# Side-chain replacements in a minibinder against a DUF3037 protein

The target was a DUF3037 domain-containing protein from Actinomycetes.

Target sequence: MSGRTQGAGAQGAGTPQRGGDKPQRHVFEYALVRVVPRVERGEMFNAGVMVYCRAKSFAAALTHLDEAKLLTLDPGADVAGVRAALHAVEGLCGGGEGAGQAAGDDPGRRFRWLSAPRSAVVQPGPVHTGLTADPHAELERLLDVLVR

Starting binder sequence: PTEADYNKLLASVEKELAKVSGMTEDELIAFIDSILSKVAQYPSTDDHKEVADILSEEASYIKGLLRNDFGSLSKVEIKFDFDNLLEIMKEMFQ

The two are predicted to dock like this:
């Protein structure tokens, strides 16, 4: 419960709280963050998740690099470079350290930019849509289920 | 109306989604309103009401984009927004 730091009425002007205790769900989008150590071979593994929820002004990513998998697929991999690229995704998606002006201040634009298809060692998977009451908890859940 | 009737509605909407890149702003708004009207005919269980409310909220957002920013929206962005409506609809009986 983050409370009423922004004055809930000020941002949603005129929108009442729902009467029940059940949290309302919102549409959210997610994409996996994948590592493709040698792009020409196309072998890959999951190393993160990005989530966007417009209703909550939420965009964030969490990553987890399994170095043993990386080195199994490419014994000569630049582990530090892959780790730095994953860290950059976390920073850019969340709007904090490393966000830069290229992504802008809008969480939707950050998510769209990071989830755009590209052929790179660290690249996004397809975007999926779902419903969640808590996008932060959903990000953690998806990381646990799909990455770890 | 039954879940089978709803699945026919989903298929109809998916078919029309292939045409949204060729629609005018007014046609896109009318398509959204048609979806909302048809979804409103289905059972009002608590779960179904929640999905209908989420759909209505997303529809209202997209109509706002169409009315205020249509010239700046790419056809890819419009298609994606309408795909989101379809994905929400799929939650009605799931």
């Amino acid at each position: 419960m983050s409370g009423r730091t922004q004055g809930a009425g000020a941002q949603g002007a005129g929108t009442p709280q729902r009467g029940g205790d059940k949290p309302q769900r919102h549409v959210f989008e997610y994409a996996l963050v994948r590592v493709v150590p040698r792009v020409e071979r196309g072998e890959m593994f999951n190393a993160g998740v990005m989530v966007y929820c417009r209703a909550k002004s939420f965009a964030a990513a969490l990553t987890h690099l399994d170095e043993a998998k990386l080195l199994t697929l490419d014994p000569g991999a630049d582990v530090a470079g892959v780790r730095a690229a994953l860290h950059a995704v976390e920073g850019l998606c969340g709007g904090g350290e490393g966000a830069g002006q290229a992504a802008g201040d809008d969480p939707g634009r950050r998510f769209r930019w990071l989830s755009a298809p590209r052929s790179a060692v660290v690249q996004p998977g397809p975007v999926h849509t779902g419903l969640t009451a808590d996008p932060h908890a959903e990000l953690e859940r998806l990381l646990d289920v799909l990455v770890r | 109306p039954t879940e089978a009737d709803y699945n026919k509605l989903l298929a109809s909407v998916e078919k029309e989604l292939a045409k949204v890149s060729g629609m005018t702003e007014d046609e896109l708004i009318a398509f959204i309103d048609s979806i909302l009207s048809k979804v409103a005919q289905y059972p009002s269980t608590d779960d179904h009401k929640e999905v209908a409310d989420i759909l209505s909220e997303e529809a209202s957002y997209i109509k706002g984009l169409l009315r205020n920013d249509f010239g700046s929206l790419s056809k890819v962005e419009i298609k994606f927004d309408f795909d989101n409506l379809l994905e929400i609809m799929k939650e009605m009986f799931q």

Every structure and binding outcome below came from a computed prediction of the interface, not from measurement.

1. E58A lowered computed binding, so the starting design remained the current lead. Glu58, on binder helix 3, had formed a salt bridge with target Arg54. The alanine design could not be placed reliably on the target, but losing that charge pair was a plausible cause.

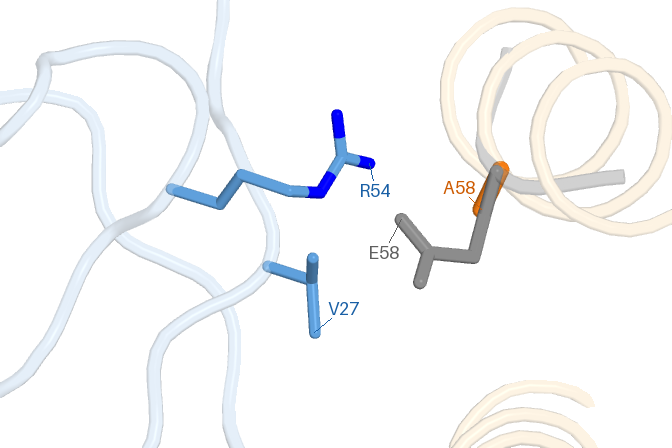
E58A laid onto the earlier pose near target Val27 and Arg54, with the old side chain gray, the new one orange and target residues blue. The close-ups each come from a single predicted structure, whose polar contacts are dashed; the description keeps to bonds found in a majority of the models.

2. K49W+F80Y was predicted to be damaging and was dropped. In the binder, Lys49 on helix 3 had no consistent target partner, while Phe80 on helix 4 rested against target Glu29, Arg112 and Val127. Both replacements added bulk, but no dependable pose emerged and neither could be blamed alone.

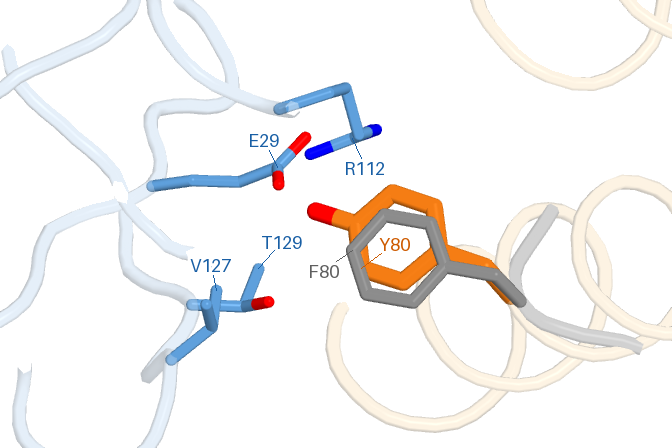
F80Y overlaid on the earlier pose, with target Glu29, Arg112, Val127 and Thr129.

3. F80Q raised computed binding sharply and became the current lead. The binder shifted, and where the phenyl ring had packed against the target, glutamine only grazed Glu29, Val127 and Thr129. A polar amide may have suited the charged surroundings of target Glu29 and Arg112 better than a ring, although these light contacts did not explain the size of the gain.

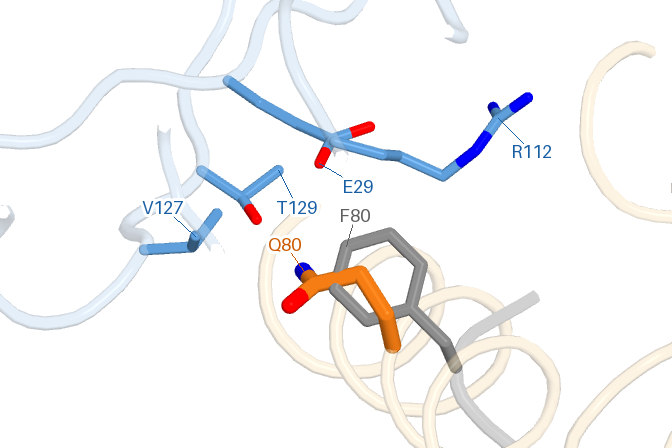
F80Q with target Glu29, Arg112, Val127 and Thr129.

4. Y61D+N84Y was expected to hurt greatly and was not kept. Binder Tyr61 on helix 3 had lain against target Arg54, and binder Asn84 on helix 4 had hydrogen-bonded to target Glu29 and Thr129. The new complex was too uncertain to show which replacement mattered.

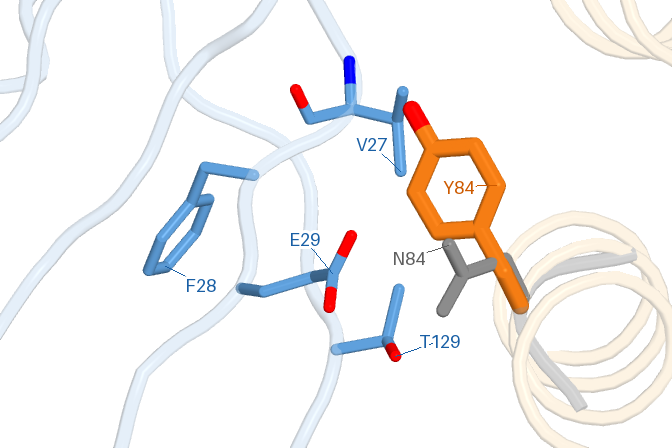
N84Y laid onto the earlier pose, with target Val27, Phe28, Glu29 and Thr129.

5. With E87L, computed binding went down steeply, and the current lead stood. Leucine on binder helix 4 packed against target Thr129 as glutamate had, although the pose moved. That contact offered no clear explanation for the loss.

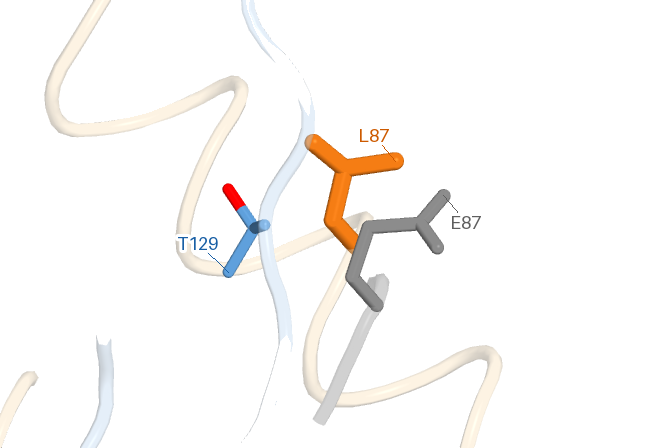
E87L beside target Thr129.

6. N84H was predicted to be damaging and was set aside. In a shifted pose, histidine still lay against the target strand residues Glu29 and Thr129, but it hydrogen-bonded only to Glu29. The polar ring may have given up the bond to Thr129 without adding enough nonpolar contact in return.

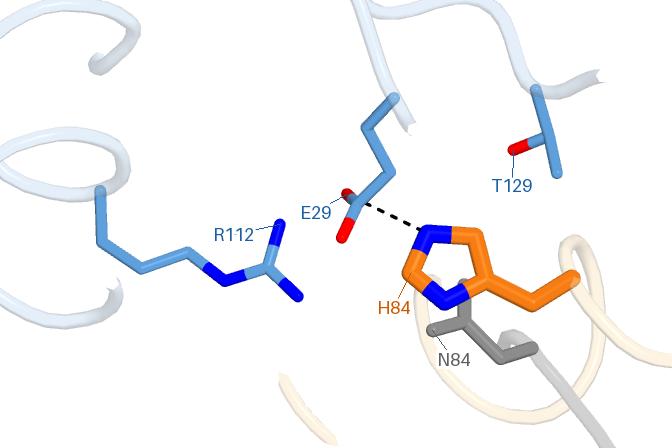
N84H with target Glu29, Arg112 and Thr129.

7. A large fall in computed binding followed I88W, which was discarded. Ile88 on binder helix 4 had made a hydrophobic contact with Val27 on a target strand. Tryptophan was perhaps too large for that space, though there was no trustworthy pose to confirm it.

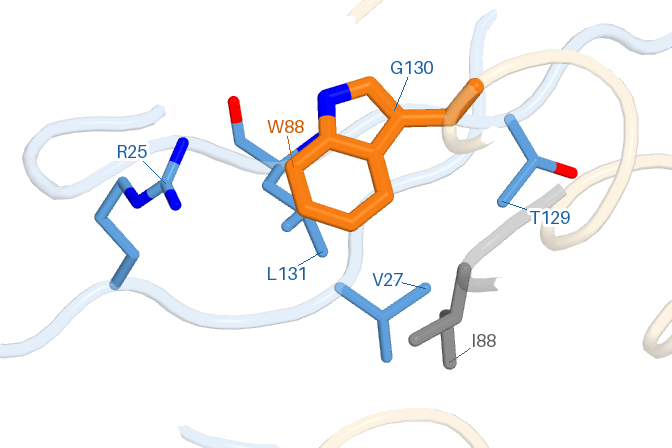
I88W overlaid on the earlier pose, with target Arg25, Val27, Thr129, Gly130 and Leu131.

8. E58Y was expected to hurt badly, leaving the current lead unchanged. The binder's placement became uncertain. Like alanine, tyrosine lacked the charge to form a salt bridge with target Arg54, which suggested that bulk was no substitute for the carboxylate.

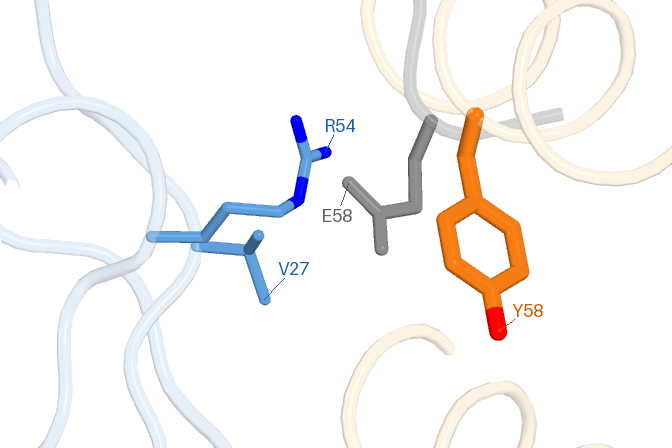
E58Y laid onto the earlier pose, with target Val27 and Arg54.

9. N84F was predicted to be strongly advantageous and joined F80Q in the current lead. Phenylalanine gave up the hydrogen bonds to target Glu29 and Thr129, but stayed against both residues and also reached Val27. A fully nonpolar ring probably covered this strand surface better than asparagine or histidine. The similar tyrosine had fared poorly, but it carried a hydroxyl and had come with Y61D. The binder also shifted: its Ile54 and Glu58 met target Val27, and its Gln80 hydrogen-bonded to the backbone of target Arg112. In exchange, Ile54 left target Arg25 and Leu131, and binder Glu91 also lost contact with Leu131.

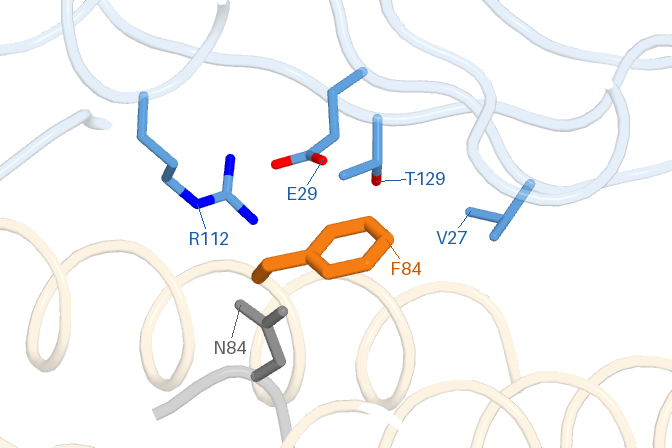
N84F with target Val27, Glu29, Arg112 and Thr129.

10. E87G+E91L moved computed binding up, and both replacements entered the current lead. Near the end of binder helix 4, Glu91 had only brushed target Thr129 and Gly130, whereas leucine settled against both and against Leu131. Binder Gly87 kept little of the former contact with Thr129. The added hydrophobic packing at position 91 seemed the likelier source of the gain, but neither replacement was tested alone.

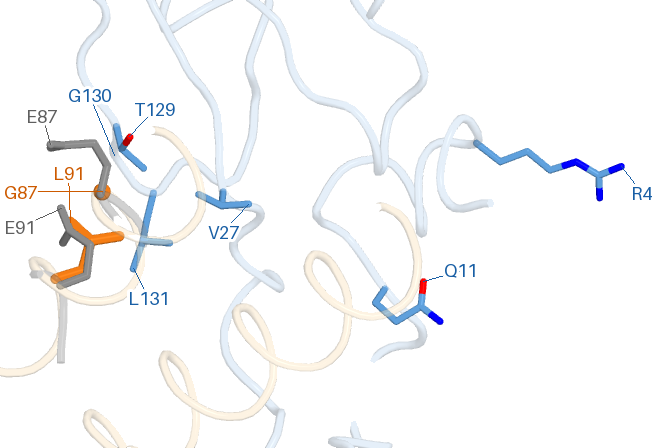
E87G+E91L with target residues including Val27, Thr129, Gly130 and Leu131.

11. E58I+F84A was predicted to be severely damaging and was rejected. Binder position 58 lost target Val27 and the Arg54 salt bridge, with isoleucine meeting Arg112 instead. Binder Ala84 touched target Val127 rather than the patch the ring had covered. As the pose moved, binder Ile88 gained contact with target Thr129, but the salt bridges from binder Glu50 and Glu77 to target Arg25 and Arg109, respectively, broke. Either replacement could have driven this rearrangement.

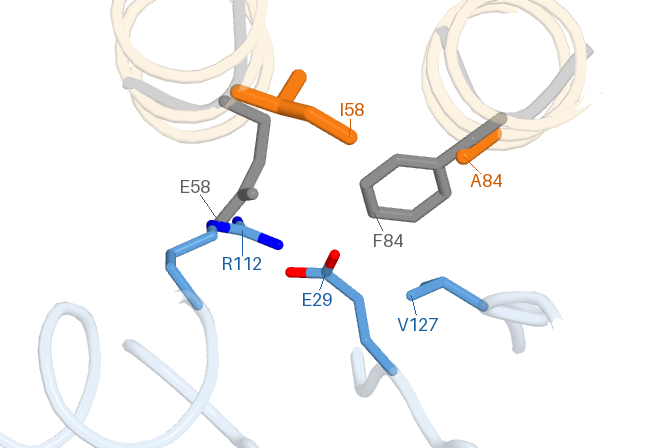
E58I+F84A with target Glu29, Arg112 and Val127, the old binder laid onto the new pose.

12. E50H left computed binding about level and was not adopted. On binder helix 3, the salt bridge with target Arg25 gave way to a hydrogen bond to that residue's backbone. One polar contact apparently made up for the other.

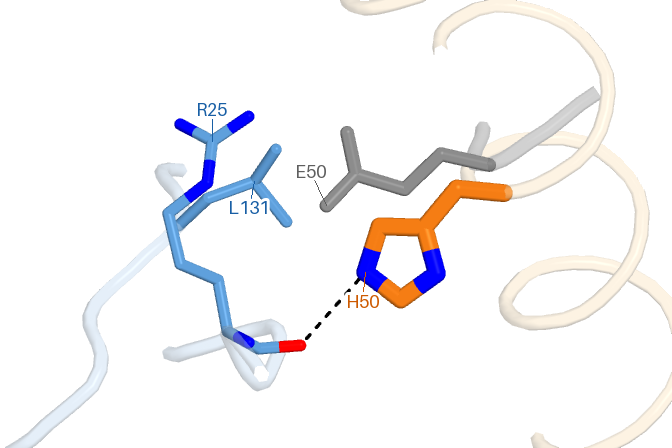
E50H with target Arg25 and Leu131.

13. E57D was predicted to be tolerated without benefit, so the current lead kept Glu57. Both acids at this helix 3 position made only glancing contact with target Arg54. Shortening a peripheral side chain while keeping its charge probably changed little.

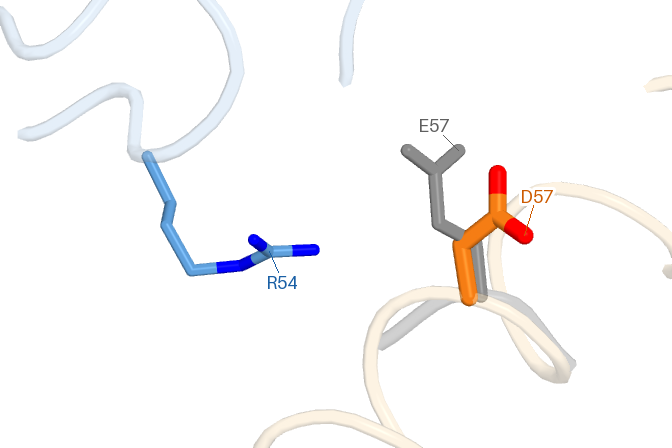
E57D beside target Arg54.

14. Computed binding went far down with Y61D+F84S, which was not carried forward. Binder Asp61 stayed against target Arg54 and added a salt bridge to it, while binder Ser84 hydrogen-bonded to target Glu29. However, the ring's packing across target Val27, Glu29 and Thr129 disappeared, and in the shifted pose binder Glu77 no longer packed against target Arg109. The new polar contacts seemingly could not replace the aromatic ones, though the two replacements' effects were not separated.

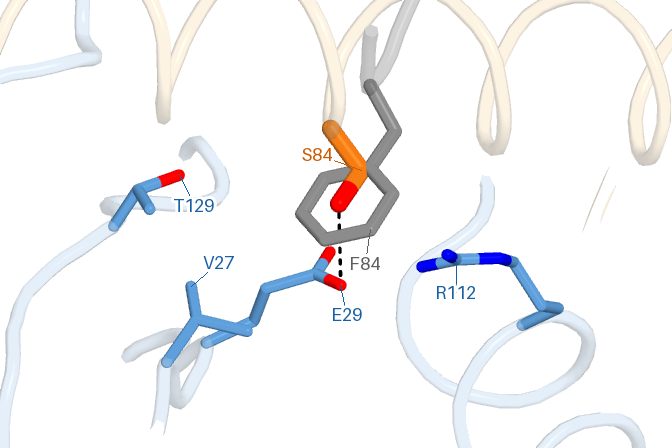
F84S with target Val27, Glu29, Arg112 and Thr129.

15. E58R was expected to hurt substantially, and the current lead was retained. Binder Glu58 had both touched target Val27 and paired with target Arg54. No reliable complex was obtained, but repulsion between the two arginines would fit the losses seen whenever this acid was replaced.

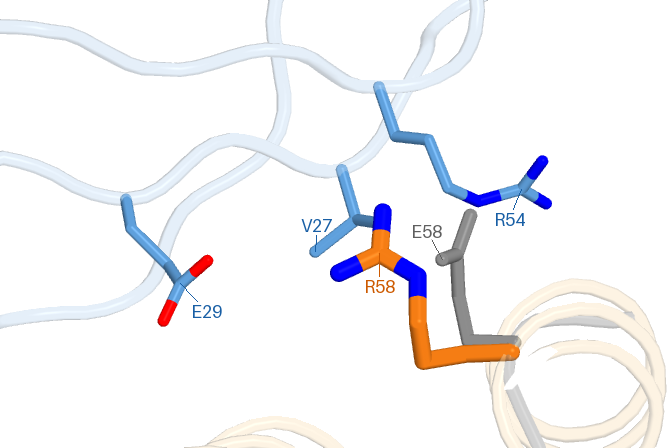
E58R overlaid on the earlier pose, with target Val27, Glu29 and Arg54.

The best design overall carried F80Q+N84F+E87G+E91L. Its interface was modelled with confidence, and its predicted binding was far better than that of the starting design.

Final binder sequence: PTEADYNKLLASVEKELAKVSGMTEDELIAFIDSILSKVAQYPSTDDHKEVADILSEEASYIKGLLRNDFGSLSKVEIKQDFDFLLGIMKLMFQ

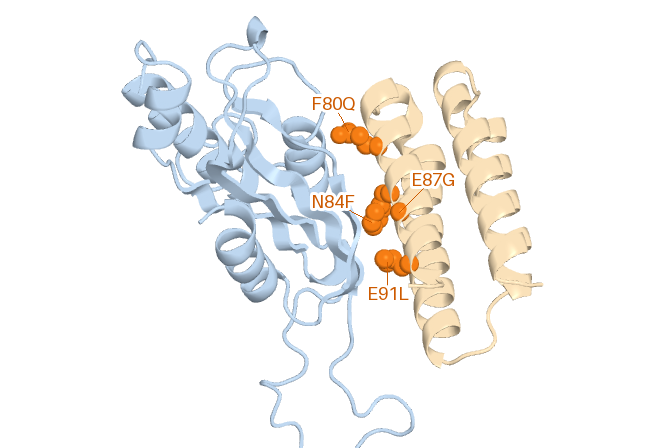
The whole final complex, with the target pale blue, the binder pale orange and the side chains that differ from the start as orange spheres.

Against this target, the predictions favored a binder that laid nonpolar side chains from helix 4 across the target's strands. Binder Phe84 covered target Val27, Glu29 and Thr129, while binder Ile88, joined by Ile54 from helix 3, also met Val27. Binder Leu91, favored in combination with Gly87, extended this cover to target Gly130 and Leu131.

Around that patch, the favored design gave the target's arginines polar or acidic partners. The clearest preferences were for glutamate at binder position 58, paired with target Arg54, and for glutamine at 80, which in the final model hydrogen-bonded to target Ser115 and the Arg112 backbone. Binder position 50 accepted glutamate or histidine, and 57 accepted either acid. Binder Tyr61 lay against target Arg54 but was never varied alone. Binder Ser72 and Glu77 engaged target Arg109, and binder Asp81 paired with target Arg112, although these positions went untested.

The predictions argued against removing or reversing the charge at binder position 58, and against phenylalanine at 80, histidine at 84, leucine at 87 and tryptophan at 88. Small residues at 84 were also disfavored, though they were tried only alongside other replacements.